Variants of a minibinder against the 2-O-methyltransferase NoeI

The target is the 2-O-methyltransferase NoeI from Fundidesulfovibrio.

Target sequence: MRTIPWTVHRHTPPLERLARLIPCARFVVDGGAHKGRTVERFLDAWPTARVLAYEPQPRLARKLAKRFAHNESVQVRQAALGSATGRLELNVLERPTCSSLLCPSGIREKHVGKSLELTERVEVDIVRLDAETADAPDILKLDLQGYELEALRGAQLLLPRVAAVLCEVSFTPLYQGQPLAWDLADWMATQGFRLEALYDPWTCPDGSMPSADALFLHD

Starting binder sequence: MSAEERAKEYVKDFLEEAYSENPEVMERLKTIKTLDEVVELFAKYMPYGKKWLLRKIKKILAQ

In silico complex, binder last:
Amino acid sequence: MRTIPWTVHRHTPPLERLARLIPCARFVVDGGAHKGRTVERFLDAWPTARVLAYEPQPRLARKLAKRFAHNESVQVRQAALGSATGRLELNVLERPTCSSLLCPSGIREKHVGKSLELTERVEVDIVRLDAETADAPDILKLDLQGYELEALRGAQLLLPRVAAVLCEVSFTPLYQGQPLAWDLADWMATQGFRLEALYDPWTCPDGSMPSADALFLHD
Amino acid sequence: MSAEERAKEYVKDFLEEAYSENPEVMERLKTIKTLDEVVELFAKYMPYGKKWLLRKIKKILAQ
Repeated sequence: MRTIPWTVHRHTPPLERLARLIPCARFVVDGGAHKGRTVERFLDAWPTARVLAYEPQPRLARKLAKRFAHNESVQVRQAALGSATGRLELNVLERPTCSSLLCPSGIREKHVGKSLELTERVEVDIVRLDAETADAPDILKLDLQGYELEALRGAQLLLPRVAAVLCEVSFTPLYQGQPLAWDLADWMATQGFRLEALYDPWTCPDGSMPSADALFLHD
Repeated sequence: MSAEERAKEYVKDFLEEAYSENPEVMERLKTIKTLDEVVELFAKYMPYGKKWLLRKIKKILAQ
């Protein structure tokens, strides 16, 4: 029996584990849908589920909406999840998947060995998930490049009815002011969630582990 | 088990899970005898987590 919550699964995709734990998910929120690959994986795992997908970047959100226009089970919102309704600037980087509402720290460039330059800033809508839906998702997926705790705070009224949260966490501040994995885990524990395990860690040649996917289950 | 031993084992278990494929860490863990030693090892590989770790250890020691 383990007394430590930080089990690491290096070779198991977290969605495969989640599909076994929650075989009958009916409602999924994807908070950071980007190009929609994760949305497709959700539909493969739970074909009858409805998906609410958030993507704040206007061009990506339009492509996402077009990609899923034929599927009535998928709804796309051009917004970022956060703790307050409003508008903020998104820092768009050369690598669009690294774009964030937070400023890059420069530490990611050290690990990838090349510059990740800011290409533009775009004003985007911020919404609270609590204000977006009265129904709690069975699964809340967050990949918000440092904004995960803000998004979780904006879902706090729904969290008692959420079965699982799948969330990228960082052990290194890849963005300025980013809460780290321990901060998220401590906060999630106050919300009745335990860390089930870490998945797909980013392991660097120097032995560091800057990030991983964390699966939280409701107690 | 003493509170100090529980705290040491907590930190060792984290490092074993997070760094199971790092030979330097795994070899060092075999020789760890004290809480201070394992905290120093943690801080070497997870420097941004040291403040959190010290708070966690303080809670374990208070139990």

All structures and outcomes here are computed predictions, and none has been tested by experiment.

Round 1 makes the edit A18->M in the binder's first helix, where the alanine offers only a backbone hydrogen bond to target R10. Predicted binding is improved, and this variant becomes the incumbent, the design on which further edits are made. The methionine keeps that bond and reaches target W6, V8, F171, L198 and M209. It probably fills a hydrophobic pocket that alanine leaves empty.

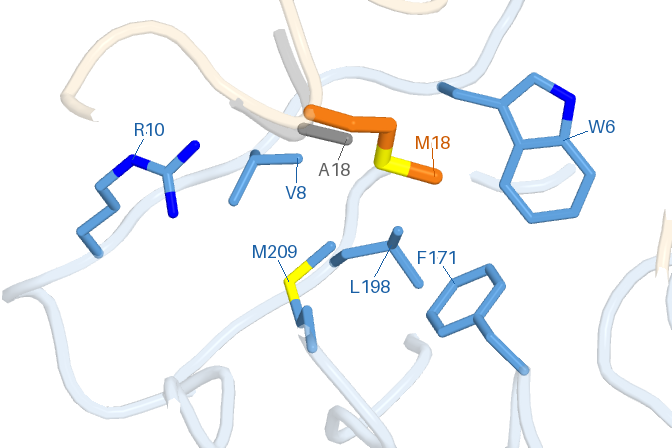
A18->M, with the old side chain in gray, the new one in orange and target W6, V8, R10, F171, L198 and M209 in blue. Each close-up shows one of several predicted models, with close polar atoms joined by dashes; the text counts only contacts that most of the models share.

Round 2 tries D13->E, lengthening a first-helix aspartate that rests against target I4. Predicted binding is essentially unchanged, so D13 stays. The glutamate still meets I4 and adds a hydrogen bond to target T3, while binder M18 loses touch with target W6. The gain and loss may cancel.

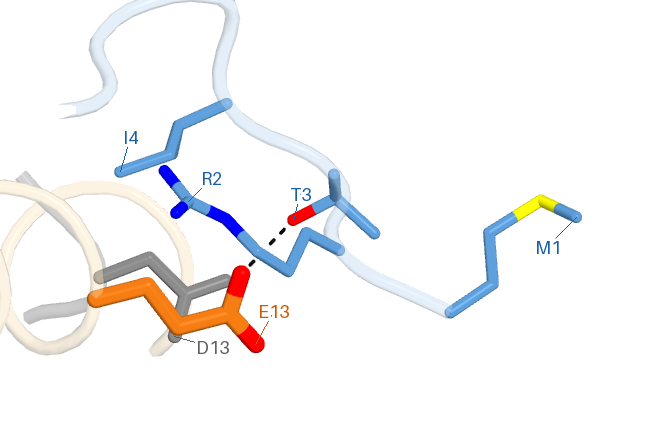
D13->E beside target M1, R2, T3 and I4.

In round 3, N22->R replaces a loop asparagine that just grazes target G207. The variant ranks level with the incumbent and is set aside. The arginine hydrogen-bonds to the backbone of target C204 and P205, and binder R55 pairs with target D186. However, binder D13 leaves target I4 and binder E17 loses its salt bridge to target R2, so contacts seem merely to be traded.

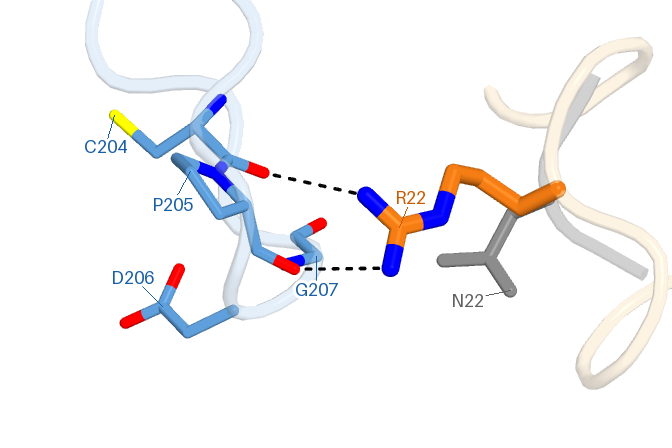
N22->R near target C204, P205, D206 and G207.

Round 4 combines M18->E with Y45->G. The methionine occupies the pocket around target W6 and F171, while the tyrosine, in the third helix, has no consistent partner on the target. Computed binding goes down sharply, and both edits are dropped. The binder cannot be placed reliably, so there are no new contacts to read. Burying a charge is probably costly, and glycine may loosen the helix, but the effects cannot be separated.

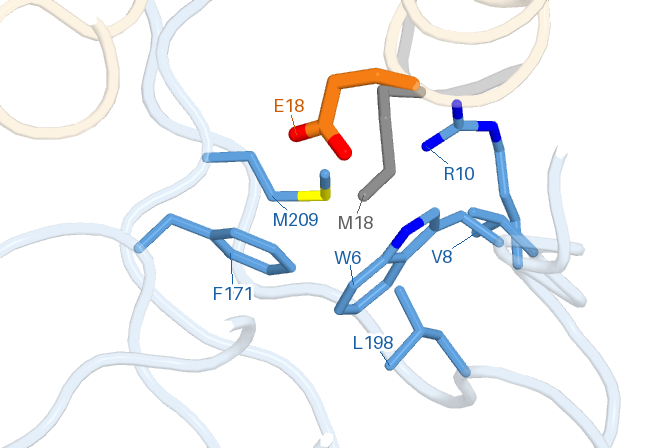
M18->E laid onto the incumbent's pose, among target W6, V8, R10, F171, L198 and M209.

Round 5 pairs E17->P with Y45->W. In the first helix, E17 forms a salt bridge with target R2, lies against T7 and V8, and makes backbone-mediated hydrogen bonds with V8 and R10. Binder Y45 still has no steady contact. Together the edits are predicted to boost binding, and both enter the incumbent.

The proline rests on target W6 and keeps the bond to R10, while the tryptophan covers target G207 and S208. Binder F14, E21 and W52 gain contacts with target W182, R10 and D186 respectively, though binder Y10 leaves target I4. Added ring packing may outweigh the lost polar contacts, but neither edit can take the credit alone.

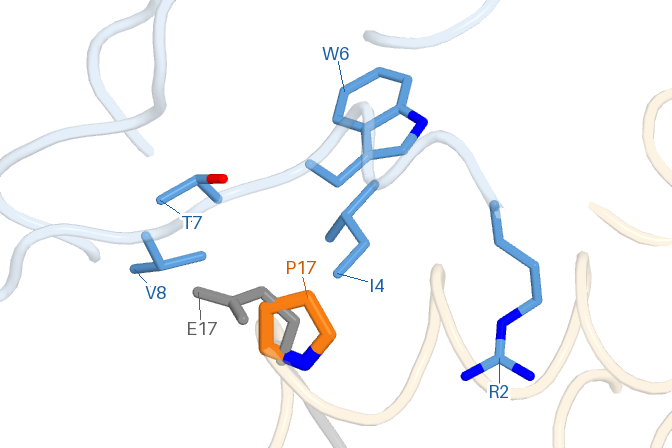
E17->P with target R2, I4, W6, T7 and V8.

Round 6 applies P17->E and M18->N, changing the proline on target W6 and the methionine against target W6, F171, L198 and M209. The pair ranks far worse, and the incumbent stands. The glutamate contacts target I4, T7 and V8, but the asparagine retains only M209 and the backbone bond to R10. Binder W52 and K56 also lose their polar links to target D186. Since glutamate at 17 is tolerated in earlier designs, a polar residue in the pocket is the likelier main cause.

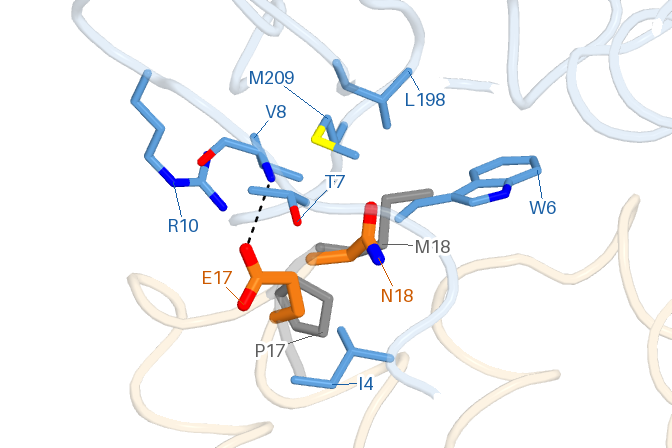
P17->E and M18->N among target I4, W6, T7, V8, R10, L198 and M209.

Round 7 changes the same pocket methionine on its own, with M18->I. Computed binding holds about steady, and M18 is retained. Isoleucine misses target L198 but still touches W6, F171 and M209 and keeps the bond to R10, suggesting that another aliphatic side chain of similar size can serve here.

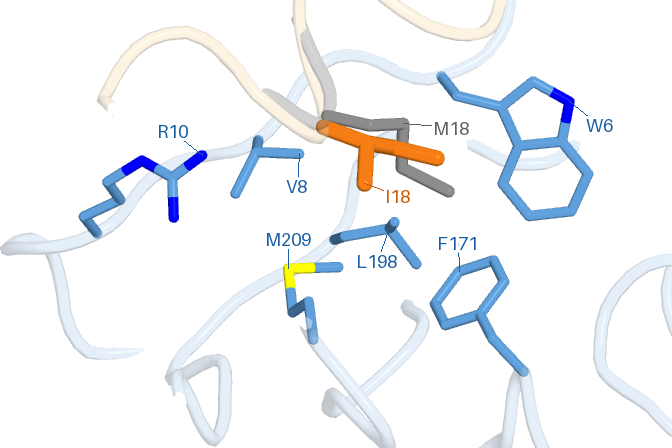
M18->I surrounded by target W6, V8, R10, F171, L198 and M209.

Round 8 brings E9->W and D13->N to the first helix. Both acidic residues form salt bridges with target R2 in the incumbent, and D13 also leans on target I4. The combination is expected to reduce affinity greatly and is discarded. No dependable binding pose emerges. Removing both charges near R2 could be responsible, as could the bulk of the tryptophan.

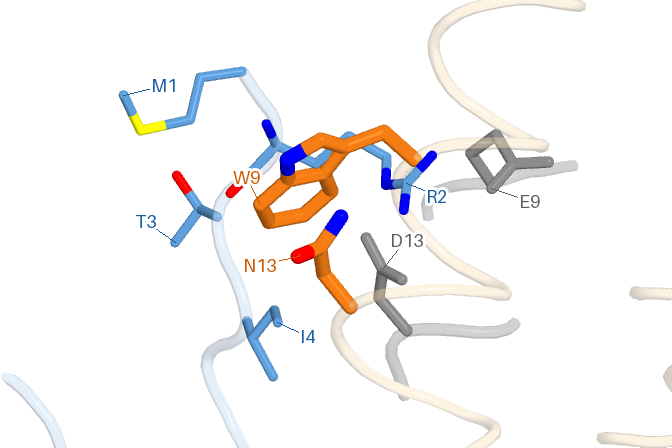
E9->W and D13->N laid onto the incumbent's pose, beside target M1, R2, T3 and I4.

Round 9 turns to the loop before the fourth helix with G49->Q, where the glycine only brushes target W182. Computed binding goes up, and Q49 joins the incumbent. The glutamine lies against target L180 and W182 and hydrogen-bonds to D183 and to the backbone of A181 and W182. Binder W52 gains contacts with target W182 and D183, and binder D13 bonds to the backbone of target T3. Glutamine appears to have both the reach and the polar tip to engage this end of the target helix.

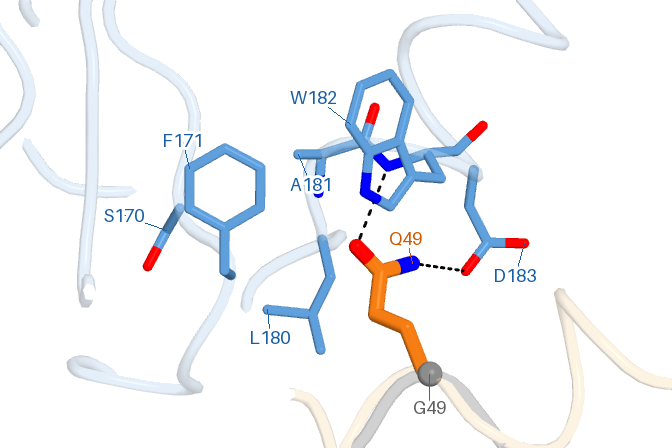
G49->Q with target S170, F171, L180, A181, W182 and D183.

Round 10 tests E9->N, at a glutamate that now makes only glancing contact with target T3. There is no appreciable change in predicted binding, and E9 remains. The asparagine is just as peripheral, so the charge at position 9 seems dispensable in this incumbent.

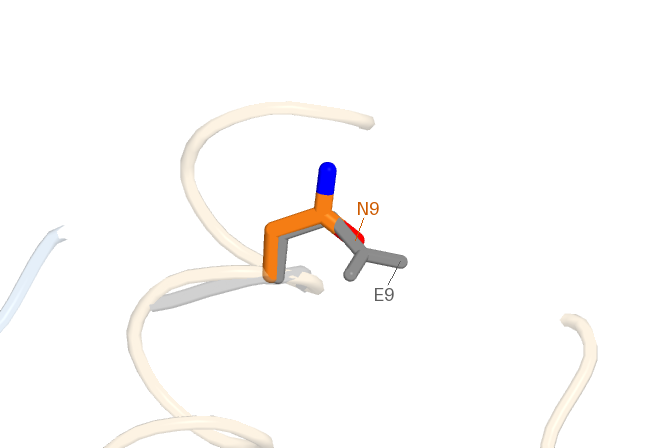
E9->N, with no target residue near enough to be drawn.

In round 11, M46->Y replaces a loop methionine that sits against target F171. Predicted binding is strongly reduced, so the incumbent keeps M46. Tyrosine touches the same residue, and the contacts do not explain the drop. A rigid ring with a hydroxyl may fit less easily than a flexible chain.

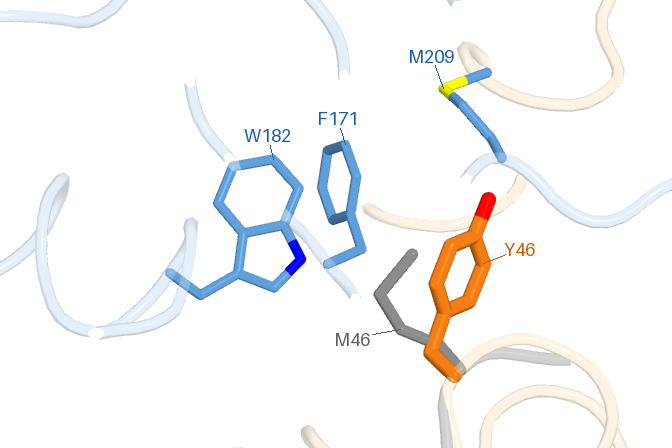
M46->Y next to target F171, W182 and M209.

Round 12 makes K56->Q in the fourth helix, where the lysine is now only marginally in contact with target D186. The variant ranks about the same and is not carried forward. Glutamine likewise just skims D186, which suggests that this position contributes little.

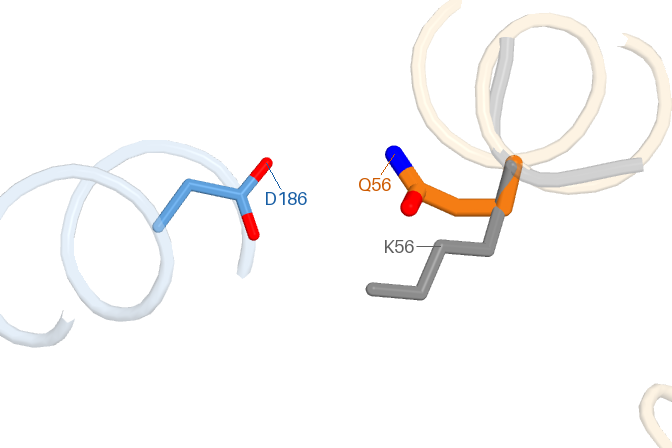
K56->Q near target D186.

Round 13 introduces Y19->S at the end of the first helix, where the tyrosine lightly touches target R10, G207 and M209. This edit is predicted to diminish binding, and Y19 stays. Serine has no stable target contact. Binder D13 loses its hydrogen bonds to target T3, and binder M18 its bond to target R10, although binder F14, E21 and W45 pick up other contacts. The tyrosine may help to position the helix despite touching so little itself.

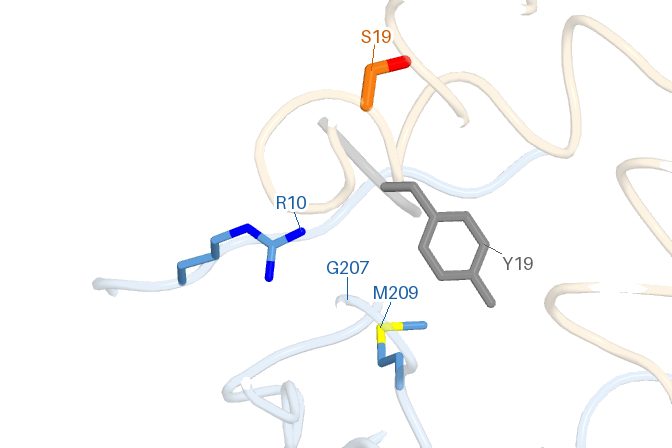
Y19->S with target R10, G207 and M209.

Round 14 uses W45->S to shorten the side chain lying over target G207 and S208. The result ranks worse, leaving W45 in place. Serine hardly reaches S208, so the broad face of the ring is probably useful against this target loop. That supports a role for W45 without settling how much P17 contributes in round 5.

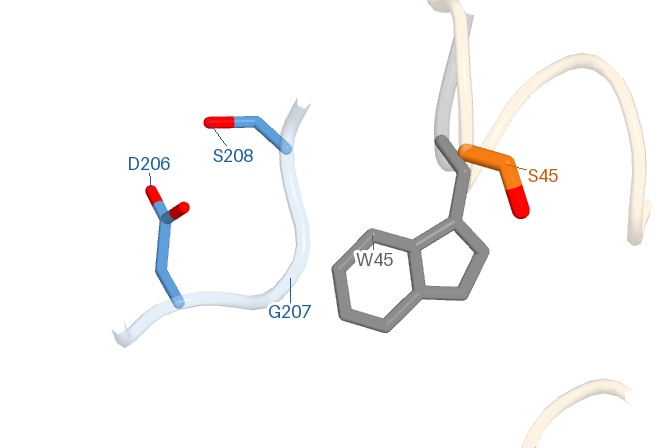
W45->S beside target D206, G207 and S208.

Round 15 combines M18->F and M46->F. Binder M18 now contacts target W6, F171, W182, L198 and M209, and binder M46 also meets F171. Predicted binding is reduced, and both methionines are kept. The phenylalanines preserve those contacts and F18 adds target V8, while binder P17 gains target T7 and binder E21 comes off target R10. The contacts offer no clear cause. Rings may fit less well, in keeping with round 11, but either edit could be responsible.

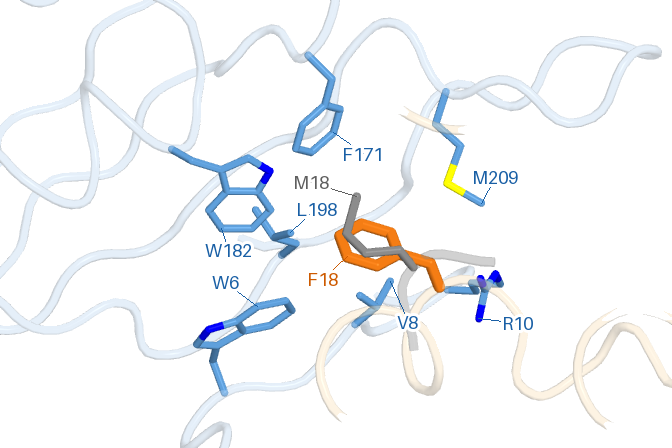
M18->F among target W6, V8, R10, F171, W182, L198 and M209.

Round 16 tries Q49->V, replacing the glutamine that touches target L180 and hydrogen-bonds to A181, W182 and D183. Computed binding goes down, and the edit is dropped. Valine sits against target F171 and W182 but makes none of those hydrogen bonds, and binder W52 loses its bond to the W182 backbone. Nonpolar contact alone apparently cannot replace the polar network.

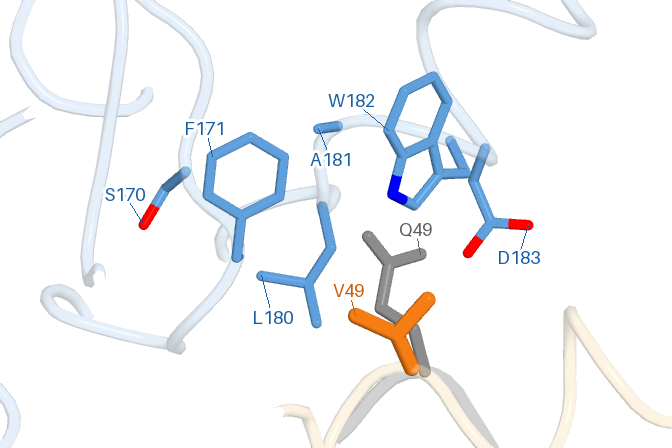
Q49->V with target S170, F171, L180, A181, W182 and D183.

Round 17 makes F14->W and P17->W in the first helix. The phenylalanine lies against target W6 and W182, and the proline against target W6 and V8, with a backbone bond to R10. A large loss of affinity is expected, and neither edit is adopted. Binder W14 keeps the same partners, but W17 gives up the proline's contacts and touches only target I4. The added bulk may be too much around W6, though the blame cannot be assigned to one edit.

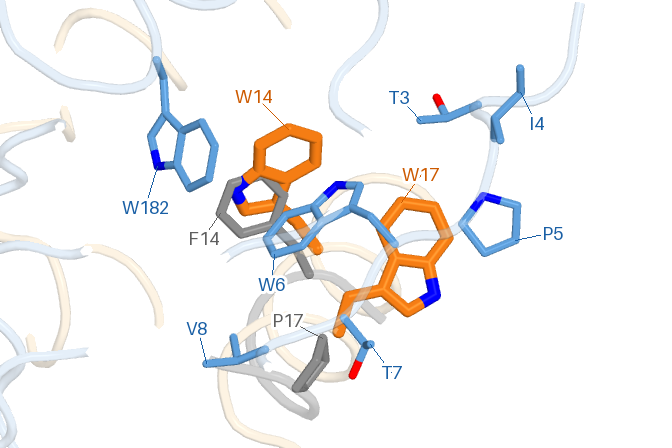
F14->W and P17->W near target T3, I4, P5, W6, T7, V8 and W182.

The best design overall is the incumbent from round 9, carrying E17->P, A18->M, Y45->W and G49->Q. It ranks far better than the start, and its interface is predicted with confidence.

Final binder sequence: MSAEERAKEYVKDFLEPMYSENPEVMERLKTIKTLDEVVELFAKWMPYQKKWLLRKIKKILAQ

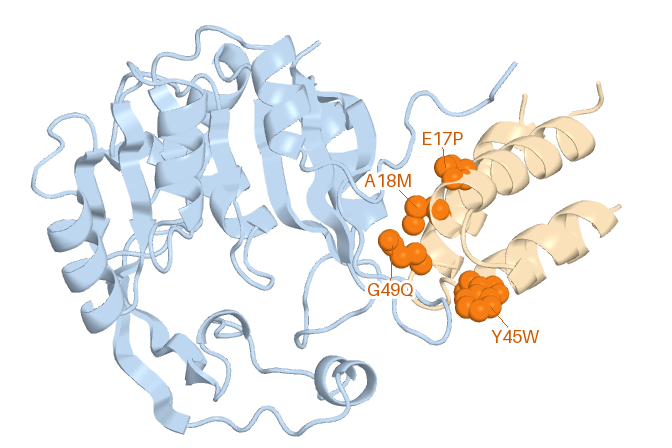
The whole final complex, with the target in pale blue, the binder in pale orange and the side chains that differ from the start as orange spheres.

Against this target, the predictions favor a hydrophobic centre with well-placed hydrogen bonds around it. Binder position 18 wants a medium-sized aliphatic residue, methionine or isoleucine, in the pocket lined by target W6, F171 and M209. Binder F14, P17 and M46 pack around that site, and a broad ring at 45 suits target G207 and S208. At 49, glutamine is preferred to glycine or valine, probably because it hydrogen-bonds to the target helix at A181 to D183, alongside binder W52. Binder Y19 is worth keeping despite its slight contacts, and an acidic residue is the safer choice at 13.

The predictions argue against tyrosine at binder position 46 and serine at 19 or 45. They also disfavor polar or charged residues at 18, phenylalanines at 18 and 46, tryptophans at 14 and 17, and tryptophan at 9 with asparagine at 13, although that evidence comes from paired edits. The single edits at the edge, at 9, 22 and 56, leave predicted binding about where it is.